# Designing a minibinder against a hemerythrin-like protein

The target is the hemerythrin-like metal-binding protein from Rhodopseudomonas, shown here as a sequence that may be one domain of it.

Target sequence: MTIVWKASYEIDNGIVDADHKAIIAGINEIRGLLDQEITSAKLIETIRELRALALAHFGREEQLQELLFFANQETHHLEHVQLIAELDQVIDGLSTIADTLPSAARFRLKGFFHRWILGHILTSDLEMQPYLSGAKSPTEGSEV

Starting binder, 63 residues: MEFKSKEEAIEYYRKRLAKVEKKFPELVEEILEMMSEFYDYPEFFDEFLEDAEEFIRELEAQA

In silico complex, binder last:
Amino acid sequence: MTIVWKASYEIDNGIVDADHKAIIAGINEIRGLLDQEITSAKLIETIRELRALALAHFGREEQLQELLFFANQETHHLEHVQLIAELDQVIDGLSTIADTLPSAARFRLKGFFHRWILGHILTSDLEMQPYLSGAKSPTEGSEV
Amino acid sequence: MEFKSKEEAIEYYRKRLAKVEKKFPELVEEILEMMSEFYDYPEFFDEFLEDAEEFIRELEAQA
Repeated sequence: MTIVWKASYEIDNGIVDADHKAIIAGINEIRGLLDQEITSAKLIETIRELRALALAHFGREEQLQELLFFANQETHHLEHVQLIAELDQVIDGLSTIADTLPSAARFRLKGFFHRWILGHILTSDLEMQPYLSGAKSPTEGSEV
Repeated sequence: MEFKSKEEAIEYYRKRLAKVEKKFPELVEEILEMMSEFYDYPEFFDEFLEDAEEFIRELEAQA
């Protein structure tokens, strides 16, 4: 049971999409762990790997947005800060659990990671498409 | 499983969850809230439903 890449997620067919695919793979790994009895320590390790991927991606995305004069740069930066804070909150909560996670916690975390990737990476980032479309940018005269 | 609307899906699962709601009222509302959030994203909704059906069966066994 995995998130599968779709054409509707495509933004640039380049660095942004490659980062998004890596983040999806990280989410799928975490969800696979949540389908079984696991220790909080193993889950934390894997979430930290996702955090590192996301943080690096957000840095690259913000640099791109600055070069593109992307209108929603500030909003996206605040969303990036919140997304990292949410991962840190999950890690902090898991650090208080010494043993395996109960099924209710596993179910809630599955929903959390779906919300996490949907809320920005697979939806909000689509706002960059018009800035990266060569056909739209030249023909429409992309303006502020 | 296919529904004609978000409201139809929520009504269907609220009826099914009625038998566990007395014991697990907060979990029932969390399930329905997530269902509402994911309905408009079909692949996420399908994965959510598989997760939810499995978890609902666990709740039913405990009720």

Both the structures and the verdicts on binding below are computed: each verdict rests on how the interface of a predicted complex scores, and nothing here has been measured.

## Helix 3 and the nearby end of helix 2

The starting design is the first working design, and each step changes it in one or two places. What happens when the binder's aspartate 51, on helix 3, goes to arginine?

Result: Predicted affinity decreases sharply, and the working design stays as it is. Asp51 forms modelled salt bridges with the target's Arg31 and Lys110 and packs against Phe107, though it also sits near the like-charged Asp35. The model gives no reliable placement for Arg51. A likely reason for the drop is that a positive charge now faces two positive target residues.

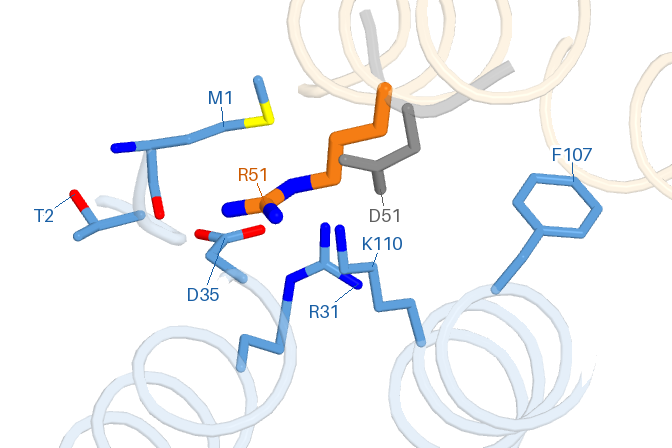
Aspartate 51 to arginine, laid onto the earlier design's pose: old side chain gray, new one orange, and target residues Arg31, Asp35, Phe107 and Lys110 among those in blue. Dashes in these pictures mark polar contacts in a single prediction; the text goes by what most predictions agree on, which may be fewer bonds.

Can two greasy positions be reshaped together? This step pairs leucine 27 to isoleucine, on helix 2, with phenylalanine 44 to proline, on helix 3.

Result: Predicted affinity decreases, so neither substitution is kept. Leu27 rests on the target's Arg108, while Phe44 fills a space lined by Ile3, His114, Ile117, Leu118 and Leu122. Neither replacement is placed with confidence. Proline is much smaller than phenylalanine and has no aromatic ring, which may leave that space underfilled, but the two changes cannot be separated.

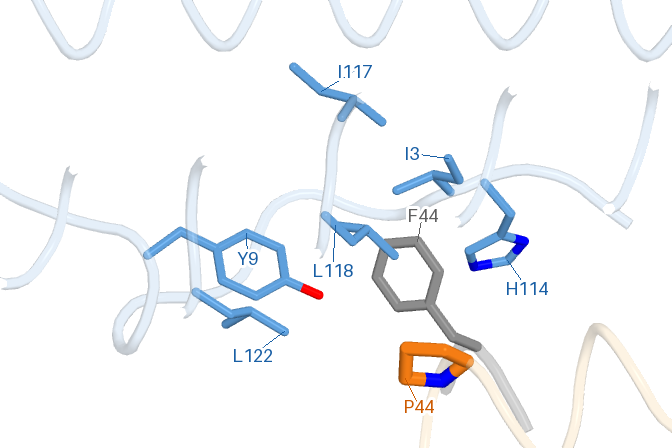
Phenylalanine 44 to proline, with target residues Ile3, His114, Ile117, Leu118 and Leu122 among those drawn.

If arginine brings the wrong charge to position 51, would a neutral side chain do? The next substitution is aspartate 51 to methionine.

Result: Predicted affinity decreases again, and Asp51 remains. Met51 lies against the target's Lys110 but loses both salt bridges and the contact with Phe107. Elsewhere, the binder's Glu43 gains a hydrogen bond to the target's Tyr9. The loss of negative charge opposite Arg31 and Lys110 probably outweighs what methionine adds.

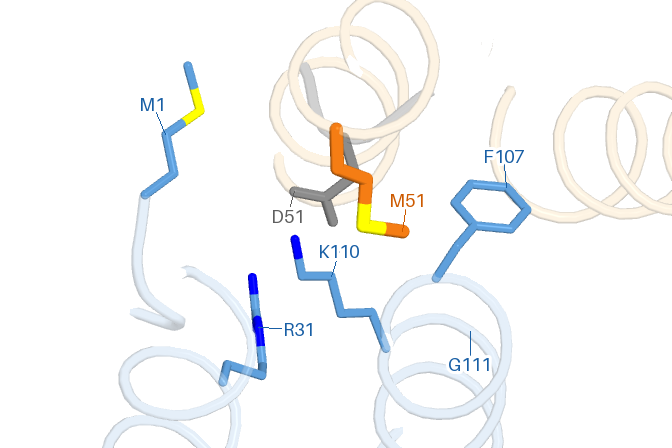
Aspartate 51 to methionine, with target residues Arg31, Phe107 and Lys110 among those drawn.

Further along helix 3, is there room for a larger aromatic? Here the step is phenylalanine 55 to tryptophan.

Result: Predicted affinity decreases sharply, and Phe55 stays. Phenylalanine packs against the target's Ala104 and Phe107, whereas the tryptophan has no dependable modelled position. Its extra bulk may simply not fit there.

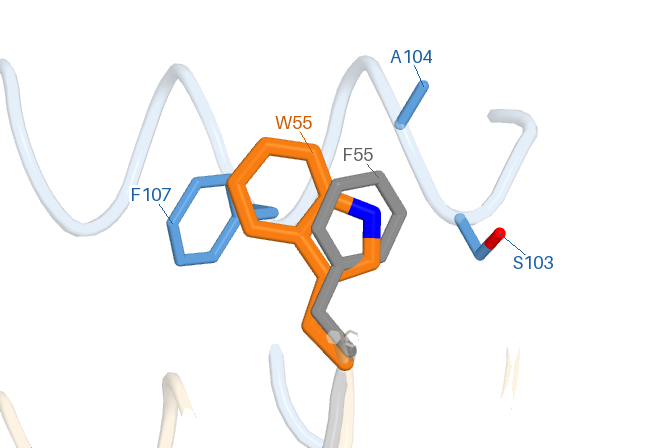
Phenylalanine 55 to tryptophan, laid onto the earlier design's pose, with target residues Ser103, Ala104 and Phe107.

## Around Phe107 and the binder's loop

On helix 2, does position 31 need to be fully greasy? The step is isoleucine 31 to threonine.

Result: It seems so, since predicted affinity decreases sharply and the working design is unchanged. Ile31 packs on the target's Phe107, and Thr31 cannot be placed with confidence. Threonine is smaller and carries a polar hydroxyl, so it is probably a poorer partner for an aromatic ring.

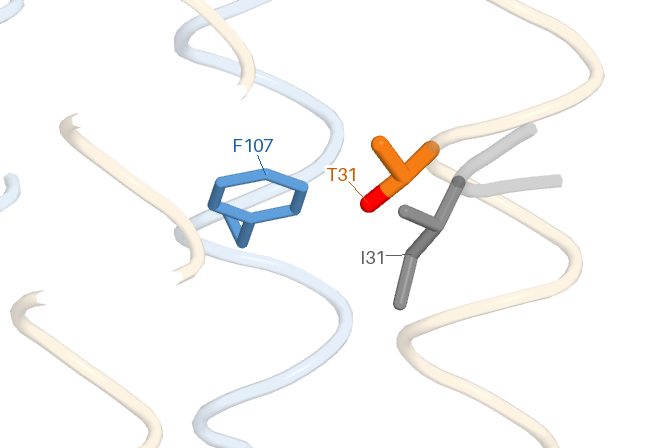
Isoleucine 31 to threonine, with target residue Phe107.

The loop between helices 2 and 3 carries a tyrosine. What does tyrosine 41 to asparagine do?

Result: Predicted affinity decreases, and the tyrosine is retained. Tyr41 lies on the target's Leu118 and Thr123; Asn41 keeps the first contact and loses the second. The binder's Phe55 picks up a contact with Ser103, but that does not rescue the score. A small polar side chain likely covers Leu118 less well than an aromatic one.

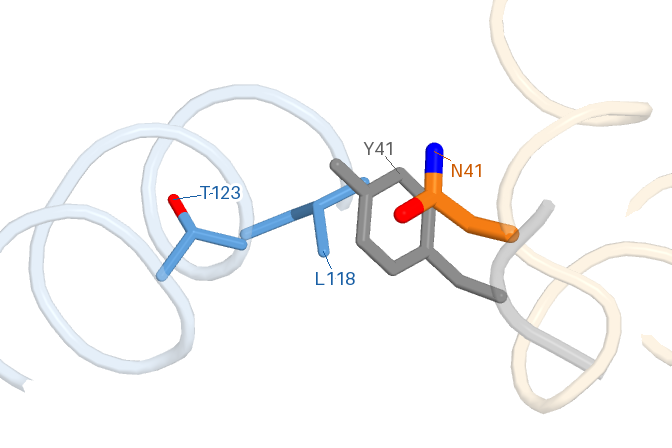
Tyrosine 41 to asparagine, with target residues Leu118 and Thr123.

Could methionine at position 51 fare better with a second change on the same helix? This step combines aspartate 51 to methionine with glutamate 58 to aspartate.

Result: Predicted affinity decreases sharply, and both original residues stay. Asp51 gives up its salt bridges with Arg31 and Lys110, and Glu58 its hydrogen bond to the target's Ser103; neither new side chain has a trustworthy pose. Methionine 51 already scored poorly alone, so it probably contributes, but the share due to Asp58 is unknown.

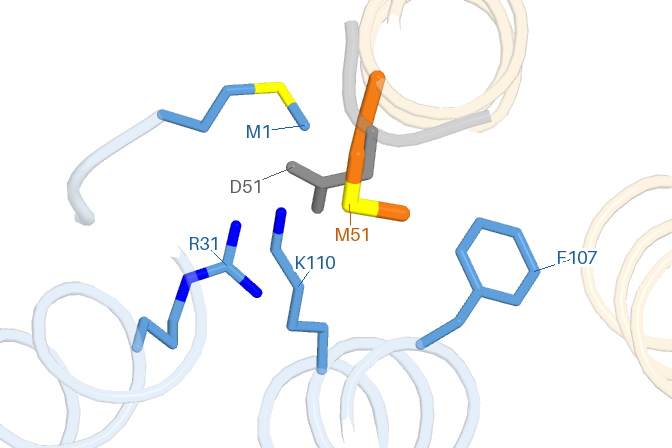
Aspartate 51 to methionine in the paired variant, with target residues Met1, Arg31, Phe107 and Lys110.

## The start of helix 3 and its surroundings

Near the start of helix 3, what if an acid is kept but shortened? The substitution is glutamate 47 to aspartate.

Result: Predicted affinity increases, and aspartate 47 joins the working design. The contacts do not explain why. Glu47 packs on the target's Met1 and His114, bonds to the backbone of Thr2 and to His114, and pairs with Arg31. In this model, Asp47 keeps only the packing.

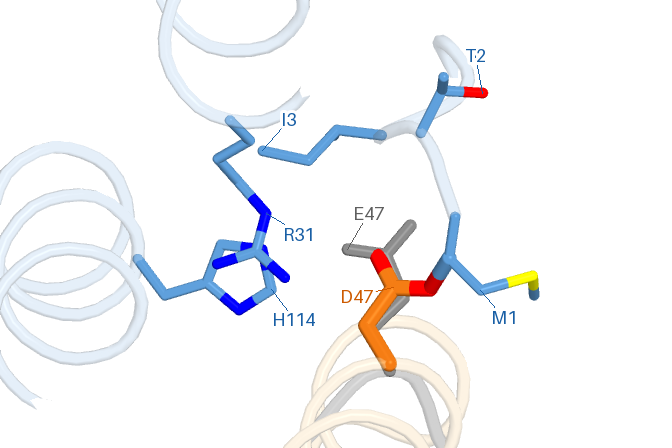
Glutamate 47 to aspartate, with target residues Met1, Thr2, Ile3, Arg31 and His114.

One turn earlier, can an aromatic replace an acid? The step is glutamate 43 to tyrosine.

Result: Predicted affinity is essentially unchanged, so Glu43 stays. Its side chain hydrogen-bonds to the backbone of the target's Val4; Tyr43 bonds instead to the backbone of Thr2 and packs on Ile3 and Lys6. Other contacts appear too, including a salt bridge between the binder's Asp47 and Arg31. The new contacts may do no more than replace what the acid offered.

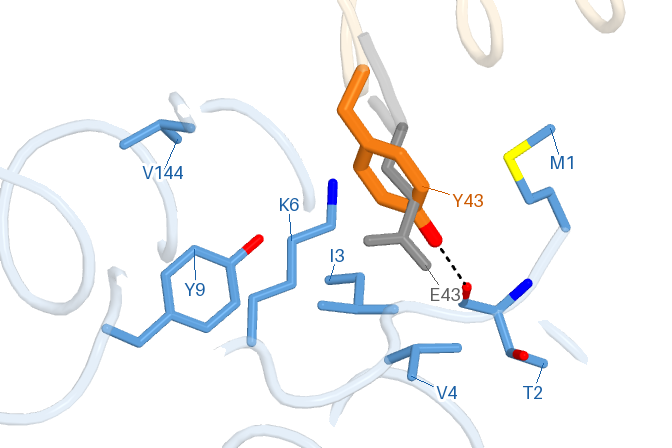
Glutamate 43 to tyrosine, with target residues Thr2, Ile3, Val4 and Lys6 among those drawn.

What if a hydroxyl is added on helix 2 while a charge is removed on helix 3? This step makes phenylalanine 38 to tyrosine and aspartate 47 to asparagine together.

Result: Predicted affinity decreases sharply, and the working design keeps Phe38 and Asp47. Phe38 packs on the target's His114, Arg115 and Leu118, and Asp47 on Met1 and His114. Neither replacement settles into a confident position. An added polar group beside Leu118 may be unwelcome, but the step cannot say which change does the harm.

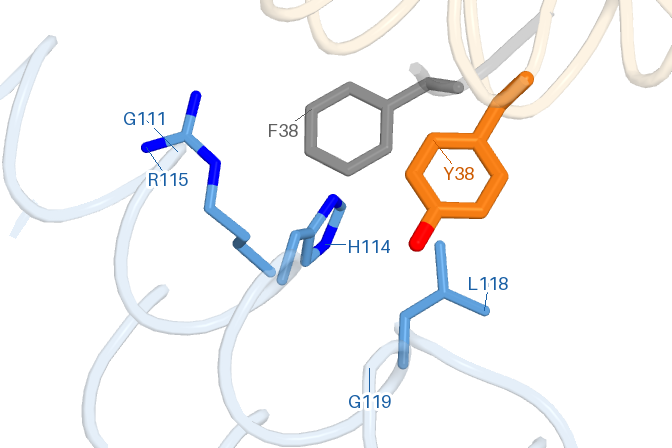
Phenylalanine 38 to tyrosine, laid onto the earlier design's pose, with target residues Gly111, His114, Arg115 and Leu118 among those drawn.

Now that position 47 is aspartate, does aspartate 51 to arginine deserve another look?

Result: Predicted affinity still decreases sharply, and Asp51 stays. This time the arginine is placed: it pairs with the target's Asp35 and packs on Lys110, but lies close to the like-charged Arg31 and Lys110. One favorable pairing probably does not make up for that repulsion.

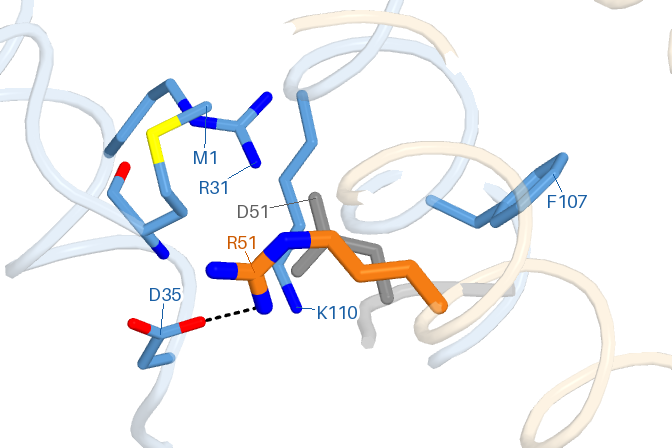
Aspartate 51 to arginine in the Asp47 background, with target residues Arg31, Asp35, Phe107 and Lys110 among those drawn.

## Along helix 2

Can packing stand in for charge? The substitution is glutamate 30 to methionine.

Result: Predicted affinity decreases sharply, and Glu30 remains. The glutamate forms a salt bridge with the target's Arg108; Met30 packs on Arg108 and Phe107 instead. Losing the negative charge beside an arginine likely costs more than the added packing returns.

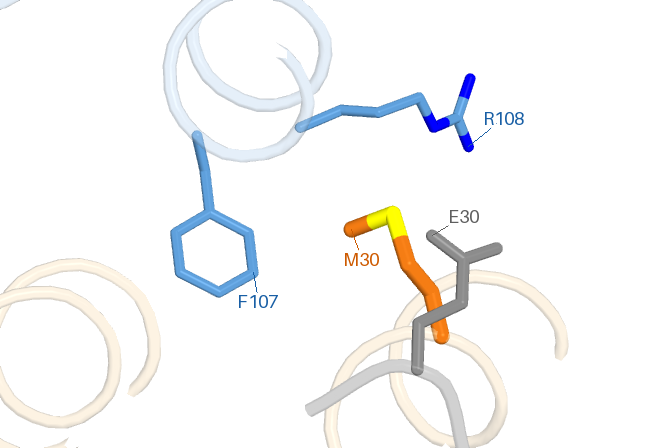
Glutamate 30 to methionine, with target residues Phe107 and Arg108.

One turn along, how much side chain does position 34 need? The step is methionine 34 to alanine.

Result: Predicted affinity decreases sharply, so the methionine stays. Met34 packs on the target's Phe107 and Gly111, while Ala34 makes only slight contact with Arg115. The binder's Asp47 also loses its packing on His114. Alanine is probably too short to fill the space.

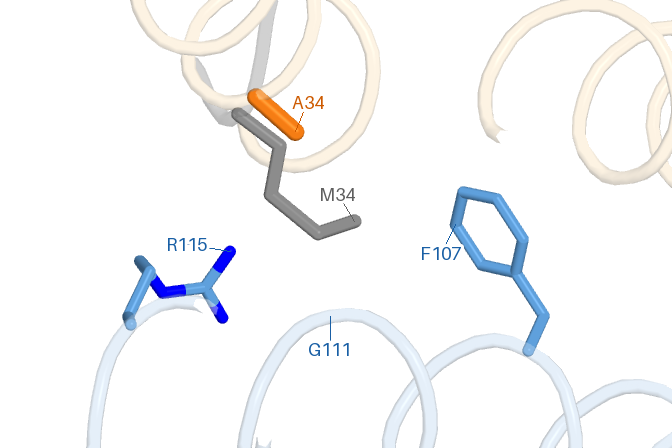
Methionine 34 to alanine, with target residues Phe107, Gly111 and Arg115.

Next comes another acid that pairs with an arginine. What does glutamate 37 to glycine do?

Result: Predicted affinity increases, and glycine 37 enters the working design. Glu37 forms a salt bridge with the target's Arg115, and Gly37 has no steady contact at all. The contacts offer no reason for the gain, which is more surprising because glycine usually makes a helix less stable.

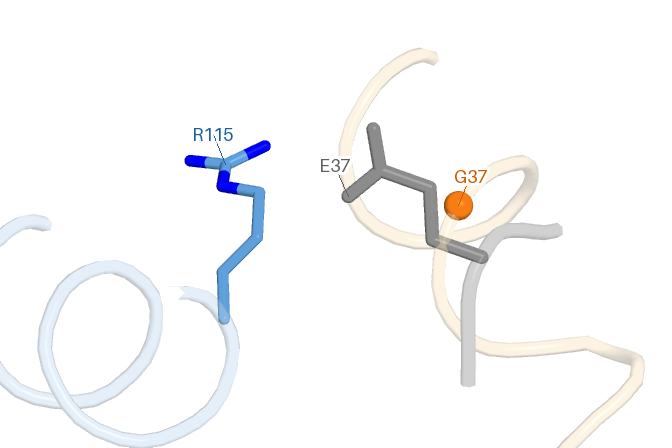
Glutamate 37 to glycine, with target residue Arg115.

## Where helix 2, the loop and helix 3 meet

Can the aromatic move from the loop to helix 3? This step joins tyrosine 41 to leucine with aspartate 51 to tyrosine.

Result: Predicted affinity decreases sharply, and neither change is kept. Tyr41 packs on the target's Leu118, whereas Leu41 only grazes Leu122. Tyr51 packs on Phe107 and Lys110 and bonds to the backbone of Gly111, but the salt bridges of Asp51 are gone. Missing charge at 51 is a plausible cause, though the two changes remain entangled.

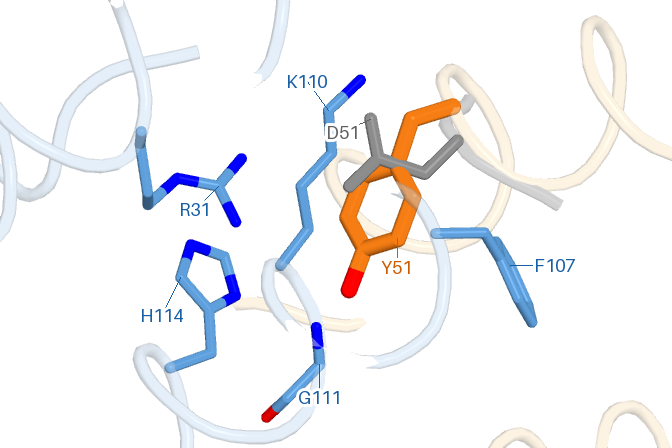
Aspartate 51 to tyrosine, with target residues Arg31, Phe107, Lys110, Gly111 and His114.

Does Phe38 need its ring, or only its greasiness? The substitution is phenylalanine 38 to methionine.

Result: Predicted affinity decreases sharply, and Phe38 stays. It packs on the target's Gly111, His114, Arg115 and Leu118; Met38 keeps only the first two. Met34 gains a contact with Gly111, which is not enough. A flexible chain probably covers this patch less well than a ring.

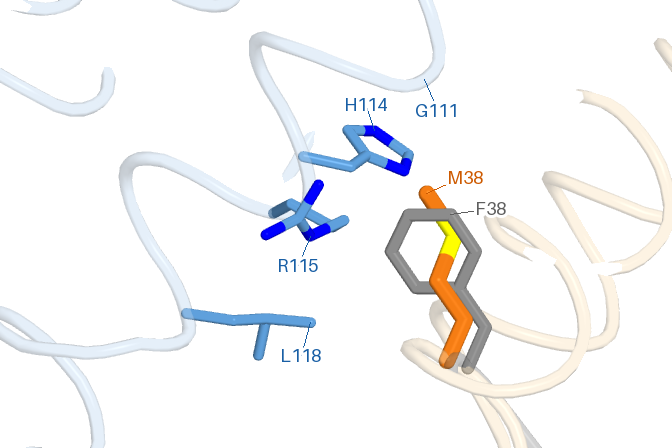
Phenylalanine 38 to methionine, with target residues Gly111, His114, Arg115 and Leu118.

What about a large aromatic at 43, with the longer acid restored at 47? The pair is glutamate 43 to tryptophan and aspartate 47 to glutamate.

Result: Predicted affinity decreases sharply, and both residues revert. Glu43 now forms a salt bridge with the target's Lys6, which Trp43 swaps for packing on Val4 and Lys6. Glu47 keeps the packing on Met1 and His114 and bonds to His114, but loses the Arg31 salt bridge and the bond to the backbone of Met1. Lost charge pairing may matter, though neither change can be blamed alone.

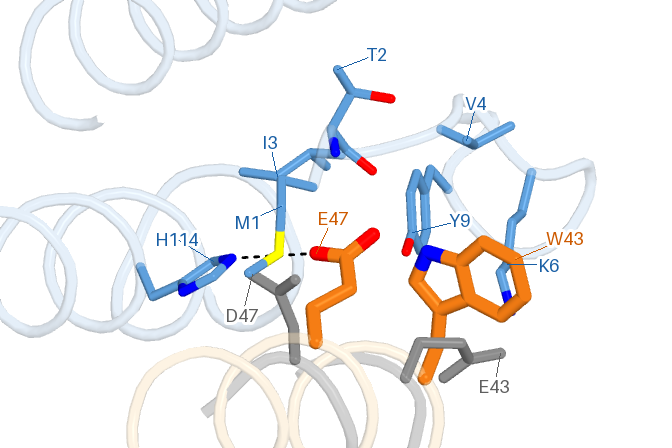
Glutamate 43 to tryptophan and aspartate 47 to glutamate, with target residues Met1, Val4, Lys6 and His114 among those drawn.

Would a branched greasy side chain suit position 38? The step is phenylalanine 38 to leucine.

Result: Predicted affinity decreases sharply, and the phenylalanine stays once more. Leu38 packs only on the target's Arg115, giving up Gly111, His114 and Leu118. As with methionine, the missing aromatic ring is the likely reason.

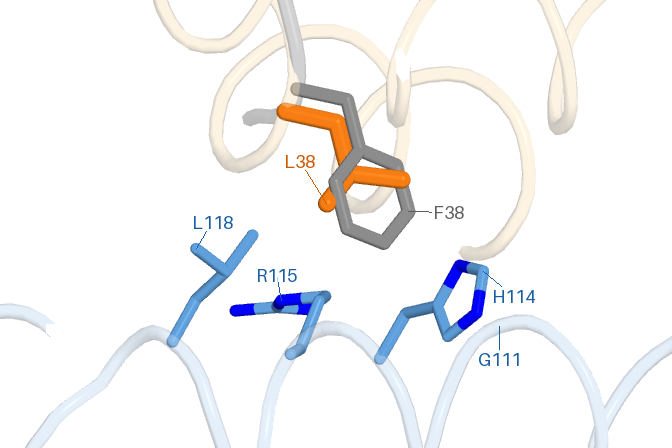
Phenylalanine 38 to leucine, with target residues Gly111, His114, Arg115 and Leu118.

Can position 47 go without its charge altogether? This step combines aspartate 47 to leucine with arginine 14 to lysine, on helix 1.

Result: Predicted affinity increases, and both substitutions are carried forward. Asp47 has a salt bridge with the target's Arg31 and a bond to the backbone of Met1; Leu47 trades them for packing on Met1, Thr2, Ile3 and His114. The binder's Glu50 gains a bond to the backbone of Met1. Position 14 has no steady target contact before or after, so the greasy packing at 47 is the likelier source, but the pair is not separated.

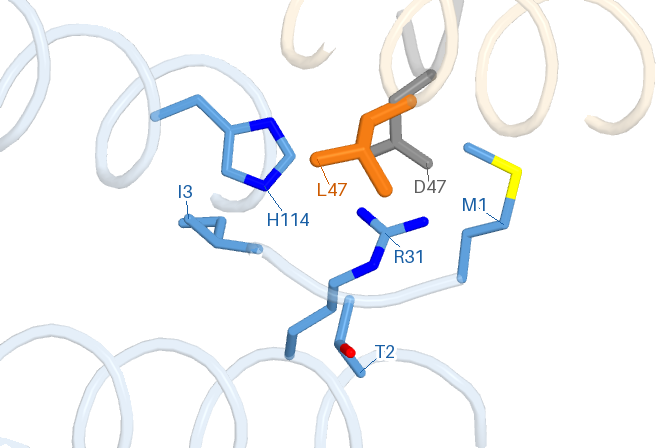
Aspartate 47 to leucine, with target residues Met1, Thr2, Ile3, Arg31 and His114.

## What this target wants from a binder

The overall best is this latest working design, with lysine 14, glycine 37 and leucine 47. Its predicted affinity is far higher than that of the starting design.

Final binder: MEFKSKEEAIEYYKKRLAKVEKKFPELVEEILEMMSGFYDYPEFFDLFLEDAEEFIRELEAQA

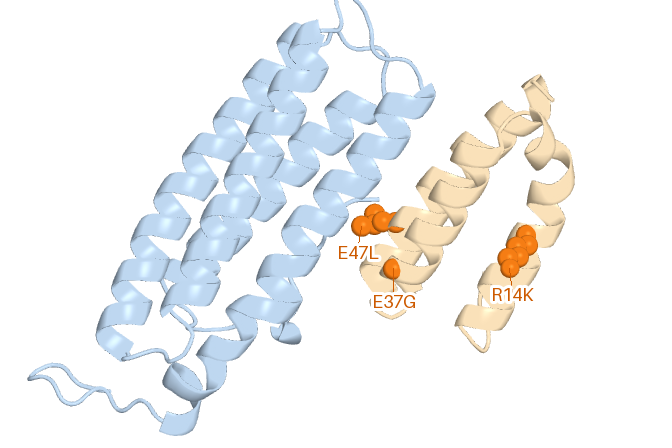
The whole final complex, target pale blue and binder pale orange, with the side chains that differ from the start as orange spheres.

The predictions favor a greasy face on helices 2 and 3 set against the target's Phe107, Gly111, His114 and Leu118. Position 38 wants phenylalanine: leucine and methionine each fail alone, and tyrosine fails in a pair. Position 31 prefers isoleucine to threonine, 34 needs more length than alanine, and 55 accepts phenylalanine but not tryptophan. Tyrosine suits 41 better than asparagine. Phe44 fills a greasy space, though it was only tested alongside another change.

Charge matters at particular places. Position 51 should stay aspartate, facing Arg31 and Lys110; arginine and methionine both lower the prediction on their own. Glu30 belongs opposite Arg108. Yet a salt bridge is not valuable by default, because the prediction improves when Glu37 gives up its pairing with Arg115.

Position 47 follows no simple charge rule. Aspartate beats glutamate, and leucine does better still, though it arrived with lysine 14. At 43, tyrosine matches glutamate, while tryptophan was tried only in a losing pair. What to avoid, then, is positive charge at 51, trimmed or polar side chains on the greasy face, and the assumption that every visible contact is worth keeping.